# Designing a minibinder against a Synechococcales secreted protein

The target is a putative conserved secreted protein from Synechococcales, possibly just one domain of it.

Target sequence: MTALAVIAGTGSLAVTPLVAQAAVPAAQVRALNLARNTAVTENGGLSVYRPQPCMFQTSSGGGDCLVQNDPSGYTFQFLGGSPGWPEDGSDATTETEIQISPDGRTVDSIIYNGSPR

Starting minibinder, 91 residues: MLRKFKVKFPDGDVLTFEIEPGEEERKFKDENGNDVTVQYYEETFTDEDGNEMISVFIEIKIGDRQYTVSAEIPASEFDKKIQELIVTHEI

Folding the sequences together gives this model.
């Protein structure tokens, strides 16, 4: 893979030979947003529920919350808690596992949504 | 930049409110004196054609009722389209 040059206004800098990082595919970002928003809706809204921070990590496509990414789609598995969790030190109260279609637009299955397993 | 929103409810009522980028929650009273809490999340991404998109999620709690709005909007149309939002779900 070929490194990309970074151009500064008045000159060029040597660019390291590292491969440019690929952007997270749009379908994966769509899937992350859909899975997060579905969990919020299923768990009573943001006034009572907060999904795990990796479900907000769009630049990584869900980080550690993404547990399956193949031609059948995207599966996210994540914890949730009360507002302020996890920073306030409270326990997770919810676990959610959701499969999203390959184009990121359809919830194919809510595999689990309940107390942490 | 200040975001000015207009959201249409299933009964035809309209709620308008403003959110600063980075602001996650705003509380106010509507014209009827009901307590309103708006919770807001937005994120950008690039679609398959290279267009910059903004994904928004808005939760609106009015009295004892609760609604969500989800939309993916091209950045070039964002200011217009957030004036045309419709409730996606009632919780």

The target's site combines helical residues (Ala26, Val29, Arg30, Asn33, Arg36, Asn37, Val40, Thr41 and Phe56) with loop residues (Gly44, Gly45, Leu46, Ser47 and Thr58). The binder meets it mainly through strands 4 to 6.

All structures and binding outcomes here are computed predictions, and none comes from an assay. Each variant is built on and compared with the baseline, meaning the best design so far.

## E24F

Binder Glu24 sits in a loop with no steady target contact. Changing it to phenylalanine is predicted to be deleterious. The ring finds no steady partner either, so the contacts don't explain the result.

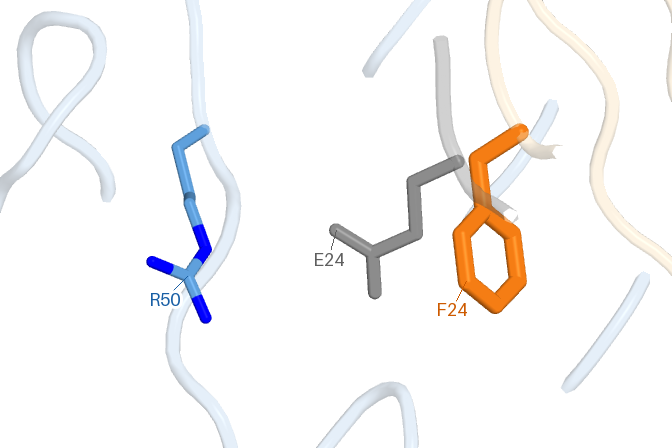
E24F and target Arg50, with the old side chain in gray, the new one in orange and the target residue in blue. The close-ups each come from a single predicted structure, whose polar contacts are dashed; the discussion ignores those that don't recur across predictions.

## F57L

On strand 5, binder Phe57 lies against target Asn37, Val40 and Leu46. Leucine here is predicted to be strongly deleterious. It keeps Asn37 and Val40 but loses Leu46, probably because it has less reach than the ring. A new hydrogen bond from binder Ser70 to target Asn37 does not make up the difference.

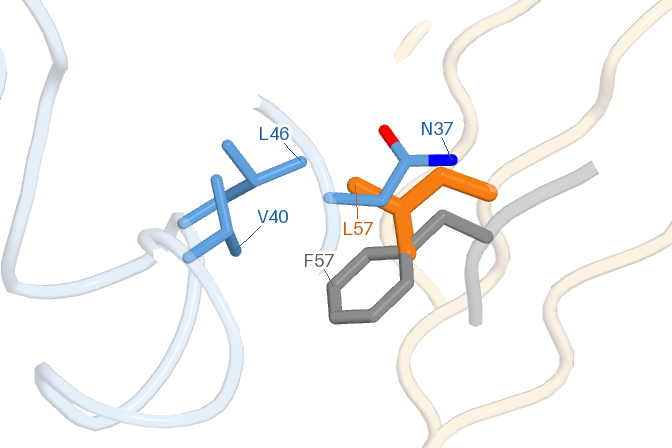
F57L with target Asn37, Val40 and Leu46.

## F45V

Binder Phe45, on strand 4, covers target Ala26 and Val29. Shrinking it to valine is predicted to be deleterious. Valine reaches only Val29, and binder Glu72 loses its salt bridge to target Arg30. Poorer coverage of this nonpolar patch is a likely cause.

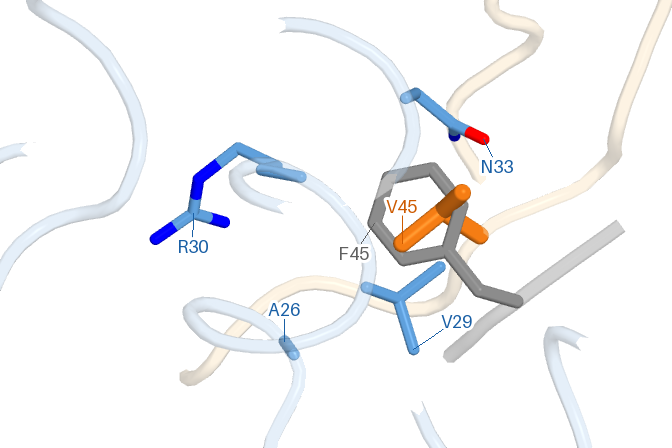
F45V with target Ala26, Val29, Arg30 and Asn33.

## F57S

Serine replaces the binder's Phe57 ring, which touches target Asn37, Val40 and Leu46. The mutation is predicted to be neutral, and the baseline stays.

The binder shifts its pose. Its Ser57 hydrogen-bonds to target Arg36, and its Glu43 to target Ser59 and the Thr58 backbone. Meanwhile, binder Tyr41 leaves target Arg36 and Phe56, and binder Glu48 leaves target Ala26. New polar contacts may offset the lost packing, so this is weak evidence that the original pose can spare the ring.

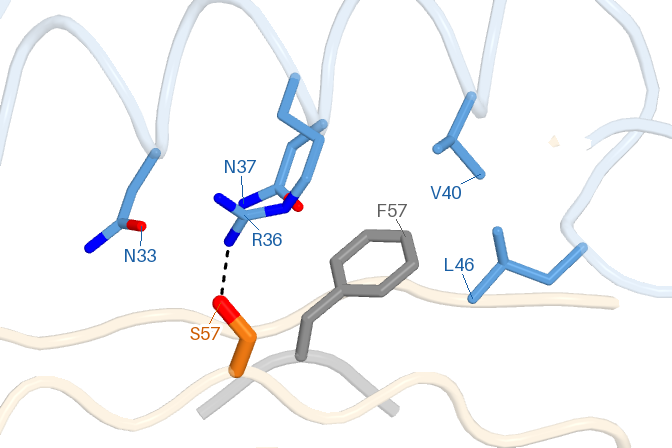
F57S with target Asn33, Arg36, Asn37, Val40 and Leu46.

## F45Y

This mutation adds a hydroxyl to binder Phe45, the ring over target Ala26 and Val29. It is predicted to be beneficial and enters the baseline. Tyr45 keeps that packing and extends to target Arg30, while binder Glu72 loses its packing and salt bridge there. Since that bridge also disappears with valine, the ring's wider coverage probably separates the two outcomes.

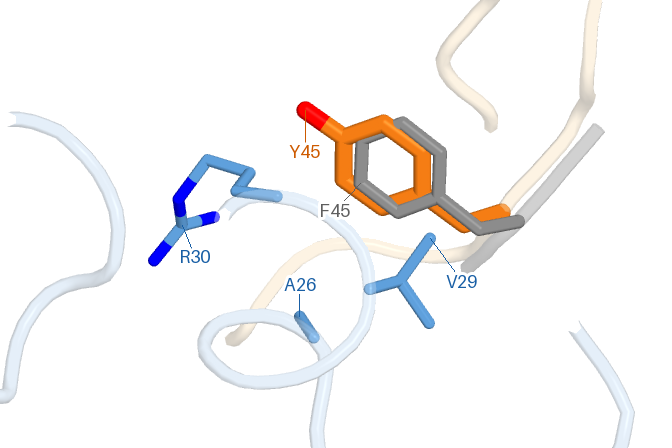
F45Y with target Ala26, Val29 and Arg30.

## H89K

Binder His89, on strand 7, rests against target Thr41. A lysine is predicted to be neutral and is not kept. It retains Thr41 and adds a salt bridge to target Glu42, whose value may be cancelled by the cost of taking both charges partly out of water.

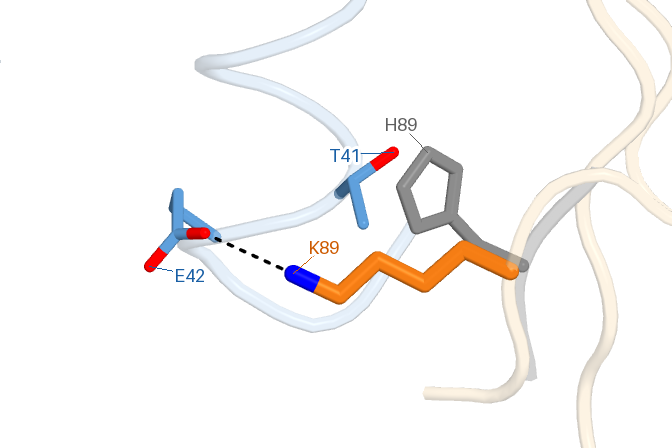
H89K with target Thr41 and Glu42.

## E48K

The binder's loop residue Glu48 forms a salt bridge with target Arg30. Reversing its charge is predicted to be strongly deleterious. The variant cannot be placed reliably on the target, so its contacts are unknown, but repulsion between lysine and Arg30 is a plausible cause.

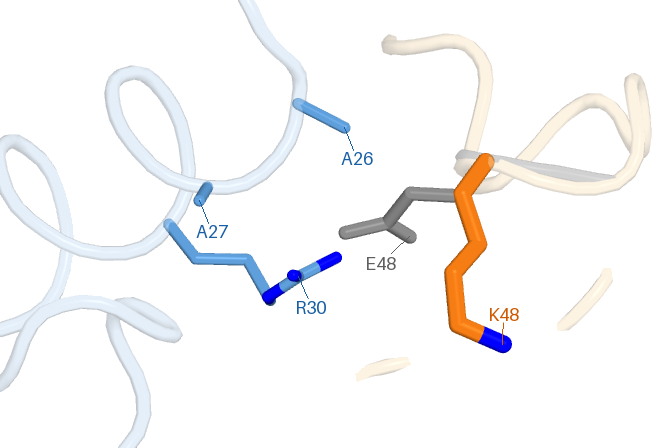
E48K laid onto the baseline's pose, with target Ala26, Ala27 and Arg30.

## E43W

Tryptophan replaces binder Glu43, a strand 4 residue hydrogen-bonded to target Thr58. The predicted effect is neutral, so glutamate stays. Trp43 lies against target Arg36, Phe56 and Thr58, but binder Tyr41 trades Arg36 and Phe56 for target Leu46. The large ring seems mostly to take over surface that its neighbor already covers.

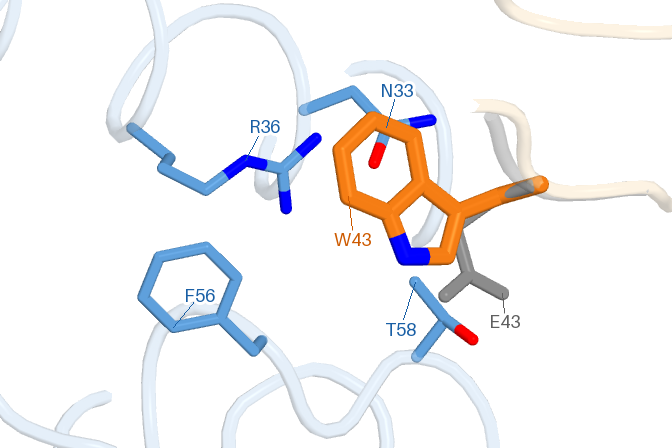
E43W with target Asn33, Arg36, Phe56 and Thr58.

## Q39V

Binder Gln39, also on strand 4, leans on target Leu46. Swapping in valine is predicted to be neutral, leaving the baseline unchanged. Valine only grazes Leu46, which suggests that the glutamine's packing contributes little.

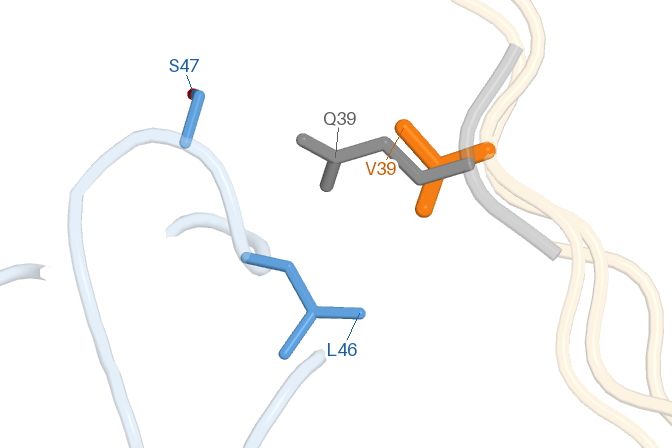
Q39V with target Leu46 and Ser47.

## E59N

From strand 5, binder Glu59 touches target Gly45 and Leu46 and hydrogen-bonds to the Leu46 backbone. Asparagine is predicted to be beneficial and is carried forward.

Asn59 preserves those contacts, and the gains appear nearby. Binder Gln39 hydrogen-bonds to the backbone of target Ser47, binder Gln66 also bonds to Ser47, and binder Tyr41 reaches target Leu46. A shorter, uncharged side chain may let the sheet settle better against this loop.

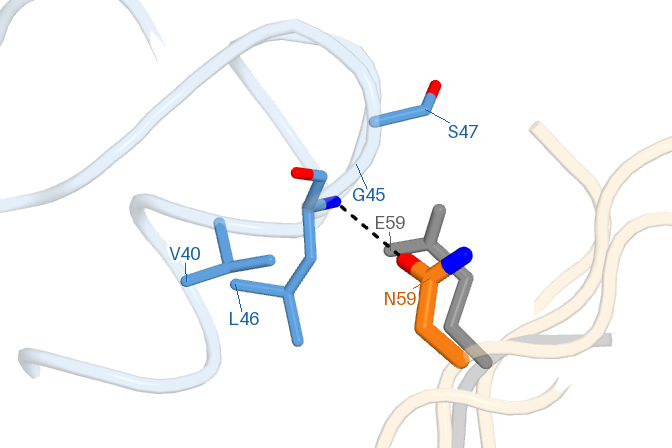
E59N with target Val40, Gly45, Leu46 and Ser47.

## Q39F

Binder Gln39 now touches target Leu46 and hydrogen-bonds to the Ser47 backbone. Replacing it with phenylalanine is predicted to be beneficial, giving a new baseline. The ring lies across both residues. Its broad surface apparently outweighs losing the glutamine's hydrogen bond, binder Gln66's bond to Ser47, and binder Asn59's packing against target Gly45 and Leu46.

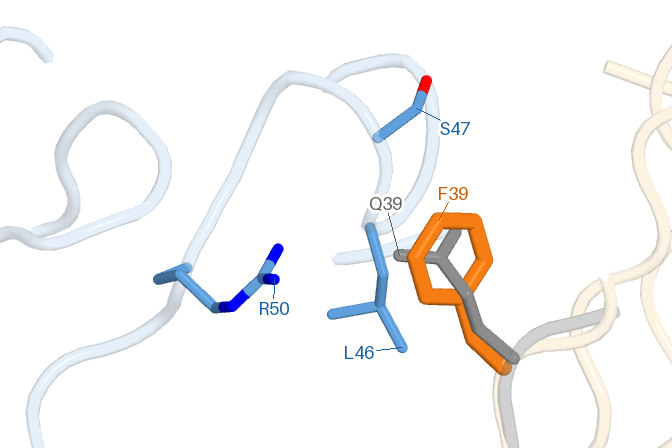
Q39F with target Leu46, Ser47 and Arg50.

## F39V

Here valine replaces binder Phe39, which spans target Leu46 and Ser47. The change is predicted to be strongly deleterious. Val39 touches only Leu46, although binder Asn59 regains its packing there. Valine was neutral against glutamine, but this baseline has a ring's coverage to lose, which probably explains the difference.

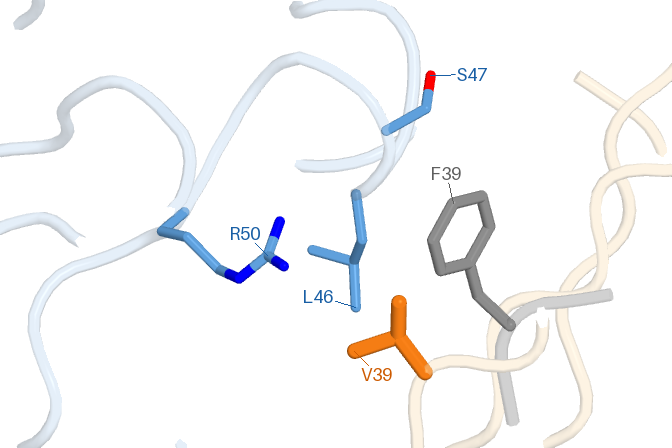
F39V with target Leu46, Ser47 and Arg50.

## S55D and S70Q

Binder Ser55 (strand 5) and Ser70 (strand 6) hydrogen-bond to target Asn33 and Asn37, respectively. Together, aspartate at 55 and glutamine at 70 are predicted to be beneficial, and both join the baseline.

Asp55 sits against Asn33 and forms a salt bridge with target Arg36, while Gln70 only brushes Asn33 and Asn37. The charge pairing is a plausible explanation, but neither mutation is tested alone, so the credit stays with the pair.

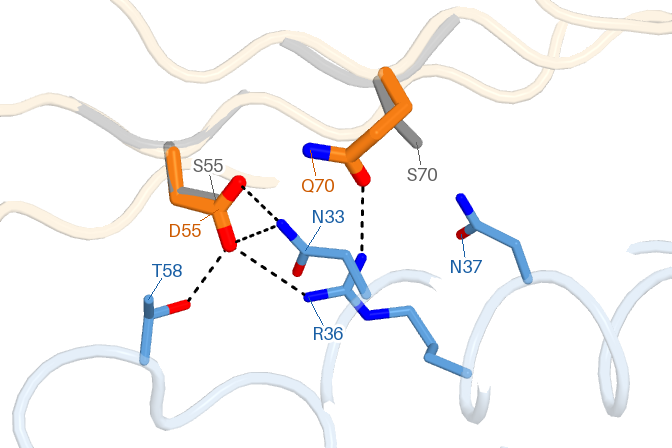
S55D and S70Q with target Asn33, Arg36, Asn37 and Thr58, the old binder laid onto the new pose.

## E72D

On strand 6, binder Glu72 now makes only glancing contact with target Arg30 and Asn33. Shortening it to aspartate is predicted to be neutral, and the change is dropped. Asp72 hydrogen-bonds to Asn33, perhaps merely replacing a bond to water.

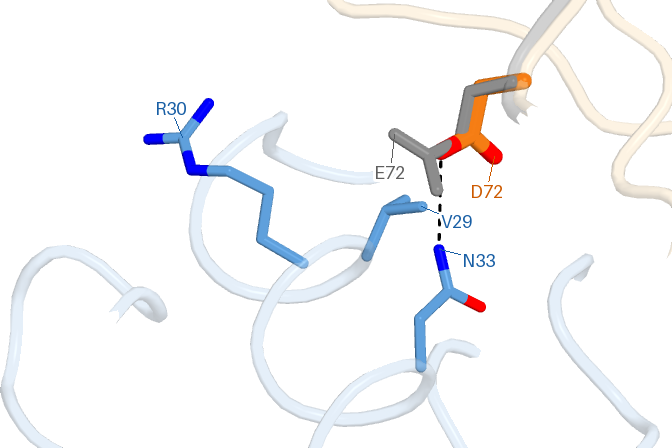
E72D with target Val29, Arg30 and Asn33.

## F39V and F57I

Binder Phe39 covers target Leu46 and Ser47, and binder Phe57 covers target Asn37, Val40 and Leu46. Exchanging them for valine and isoleucine is predicted to be strongly deleterious.

Val39 loses Ser47, while Ile57 and binder Tyr41 both lose Leu46. Binder Gln70 gains a hydrogen bond to target Thr41. Thinner packing around Leu46 is the likely problem, though F39V alone was already very costly, so the share due to F57I is unclear.

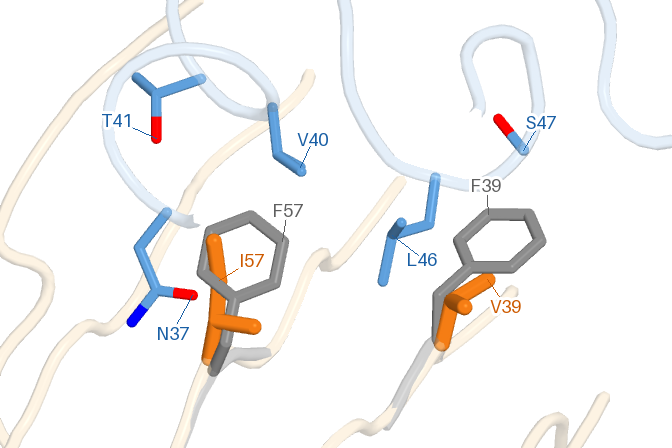
F39V and F57I with target Asn37, Val40, Thr41, Leu46 and Ser47, the old binder laid onto the new pose.

## F57L on the updated baseline

Binder Phe57 still contacts target Asn37, Val40 and Leu46. Leucine is again predicted to be deleterious, though less severely than before. Both Leu57 and binder Tyr41 lose Leu46, while binder Glu43 gains a hydrogen bond to target Thr58. The repeated loss suggests that, in this pose, the ring helps by bridging the target's helix and loop.

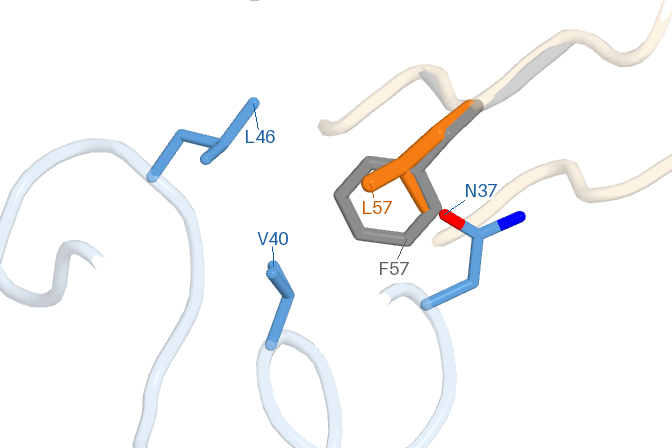
F57L with target Asn37, Val40 and Leu46, the old binder laid onto the new pose.

## What this target wants from a binder

The best design carries Q39F, F45Y, S55D, E59N and S70Q. It is predicted to be a large improvement on the start, and its interface is modelled with confidence.

Final sequence: MLRKFKVKFPDGDVLTFEIEPGEEERKFKDENGNDVTVFYYEETYTDEDGNEMIDVFINIKIGDRQYTVQAEIPASEFDKKIQELIVTHEI

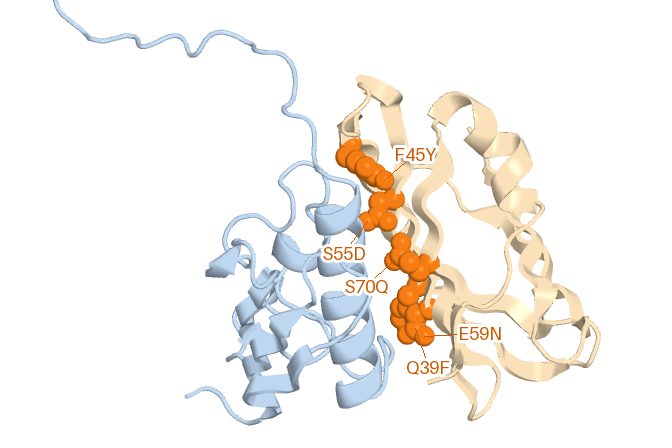
The final complex, with the target in pale blue, the binder in pale orange and the side chains that differ from the start as orange spheres.

The predictions favor aromatic packing around target Leu46, supplied by binder Phe39, Tyr41 and Phe57. These rings also reach target Ser47, Phe56 and Val40, respectively. At binder position 45, tyrosine is the preferred residue of those tried, and it ends up against target Val29.

Among polar residues, they favor a short, neutral amide at binder position 59, bonded to the target's Leu46 backbone. They also favor binder Asp55, facing target Arg36, in combination with binder Gln70. Binder Glu43, Lys61, Gln66 and Ile91 complete the interface at target Thr58, Ser47, Gly44 and Thr41, respectively.

The predictions argue against trading the binder's rings at 39, 45 or 57 for smaller aliphatic side chains, and against lysine at 48 or phenylalanine at 24. An extra contact is not enough by itself: binder Trp43, Asp72 and Lys89 each make new ones without a predicted gain in binding.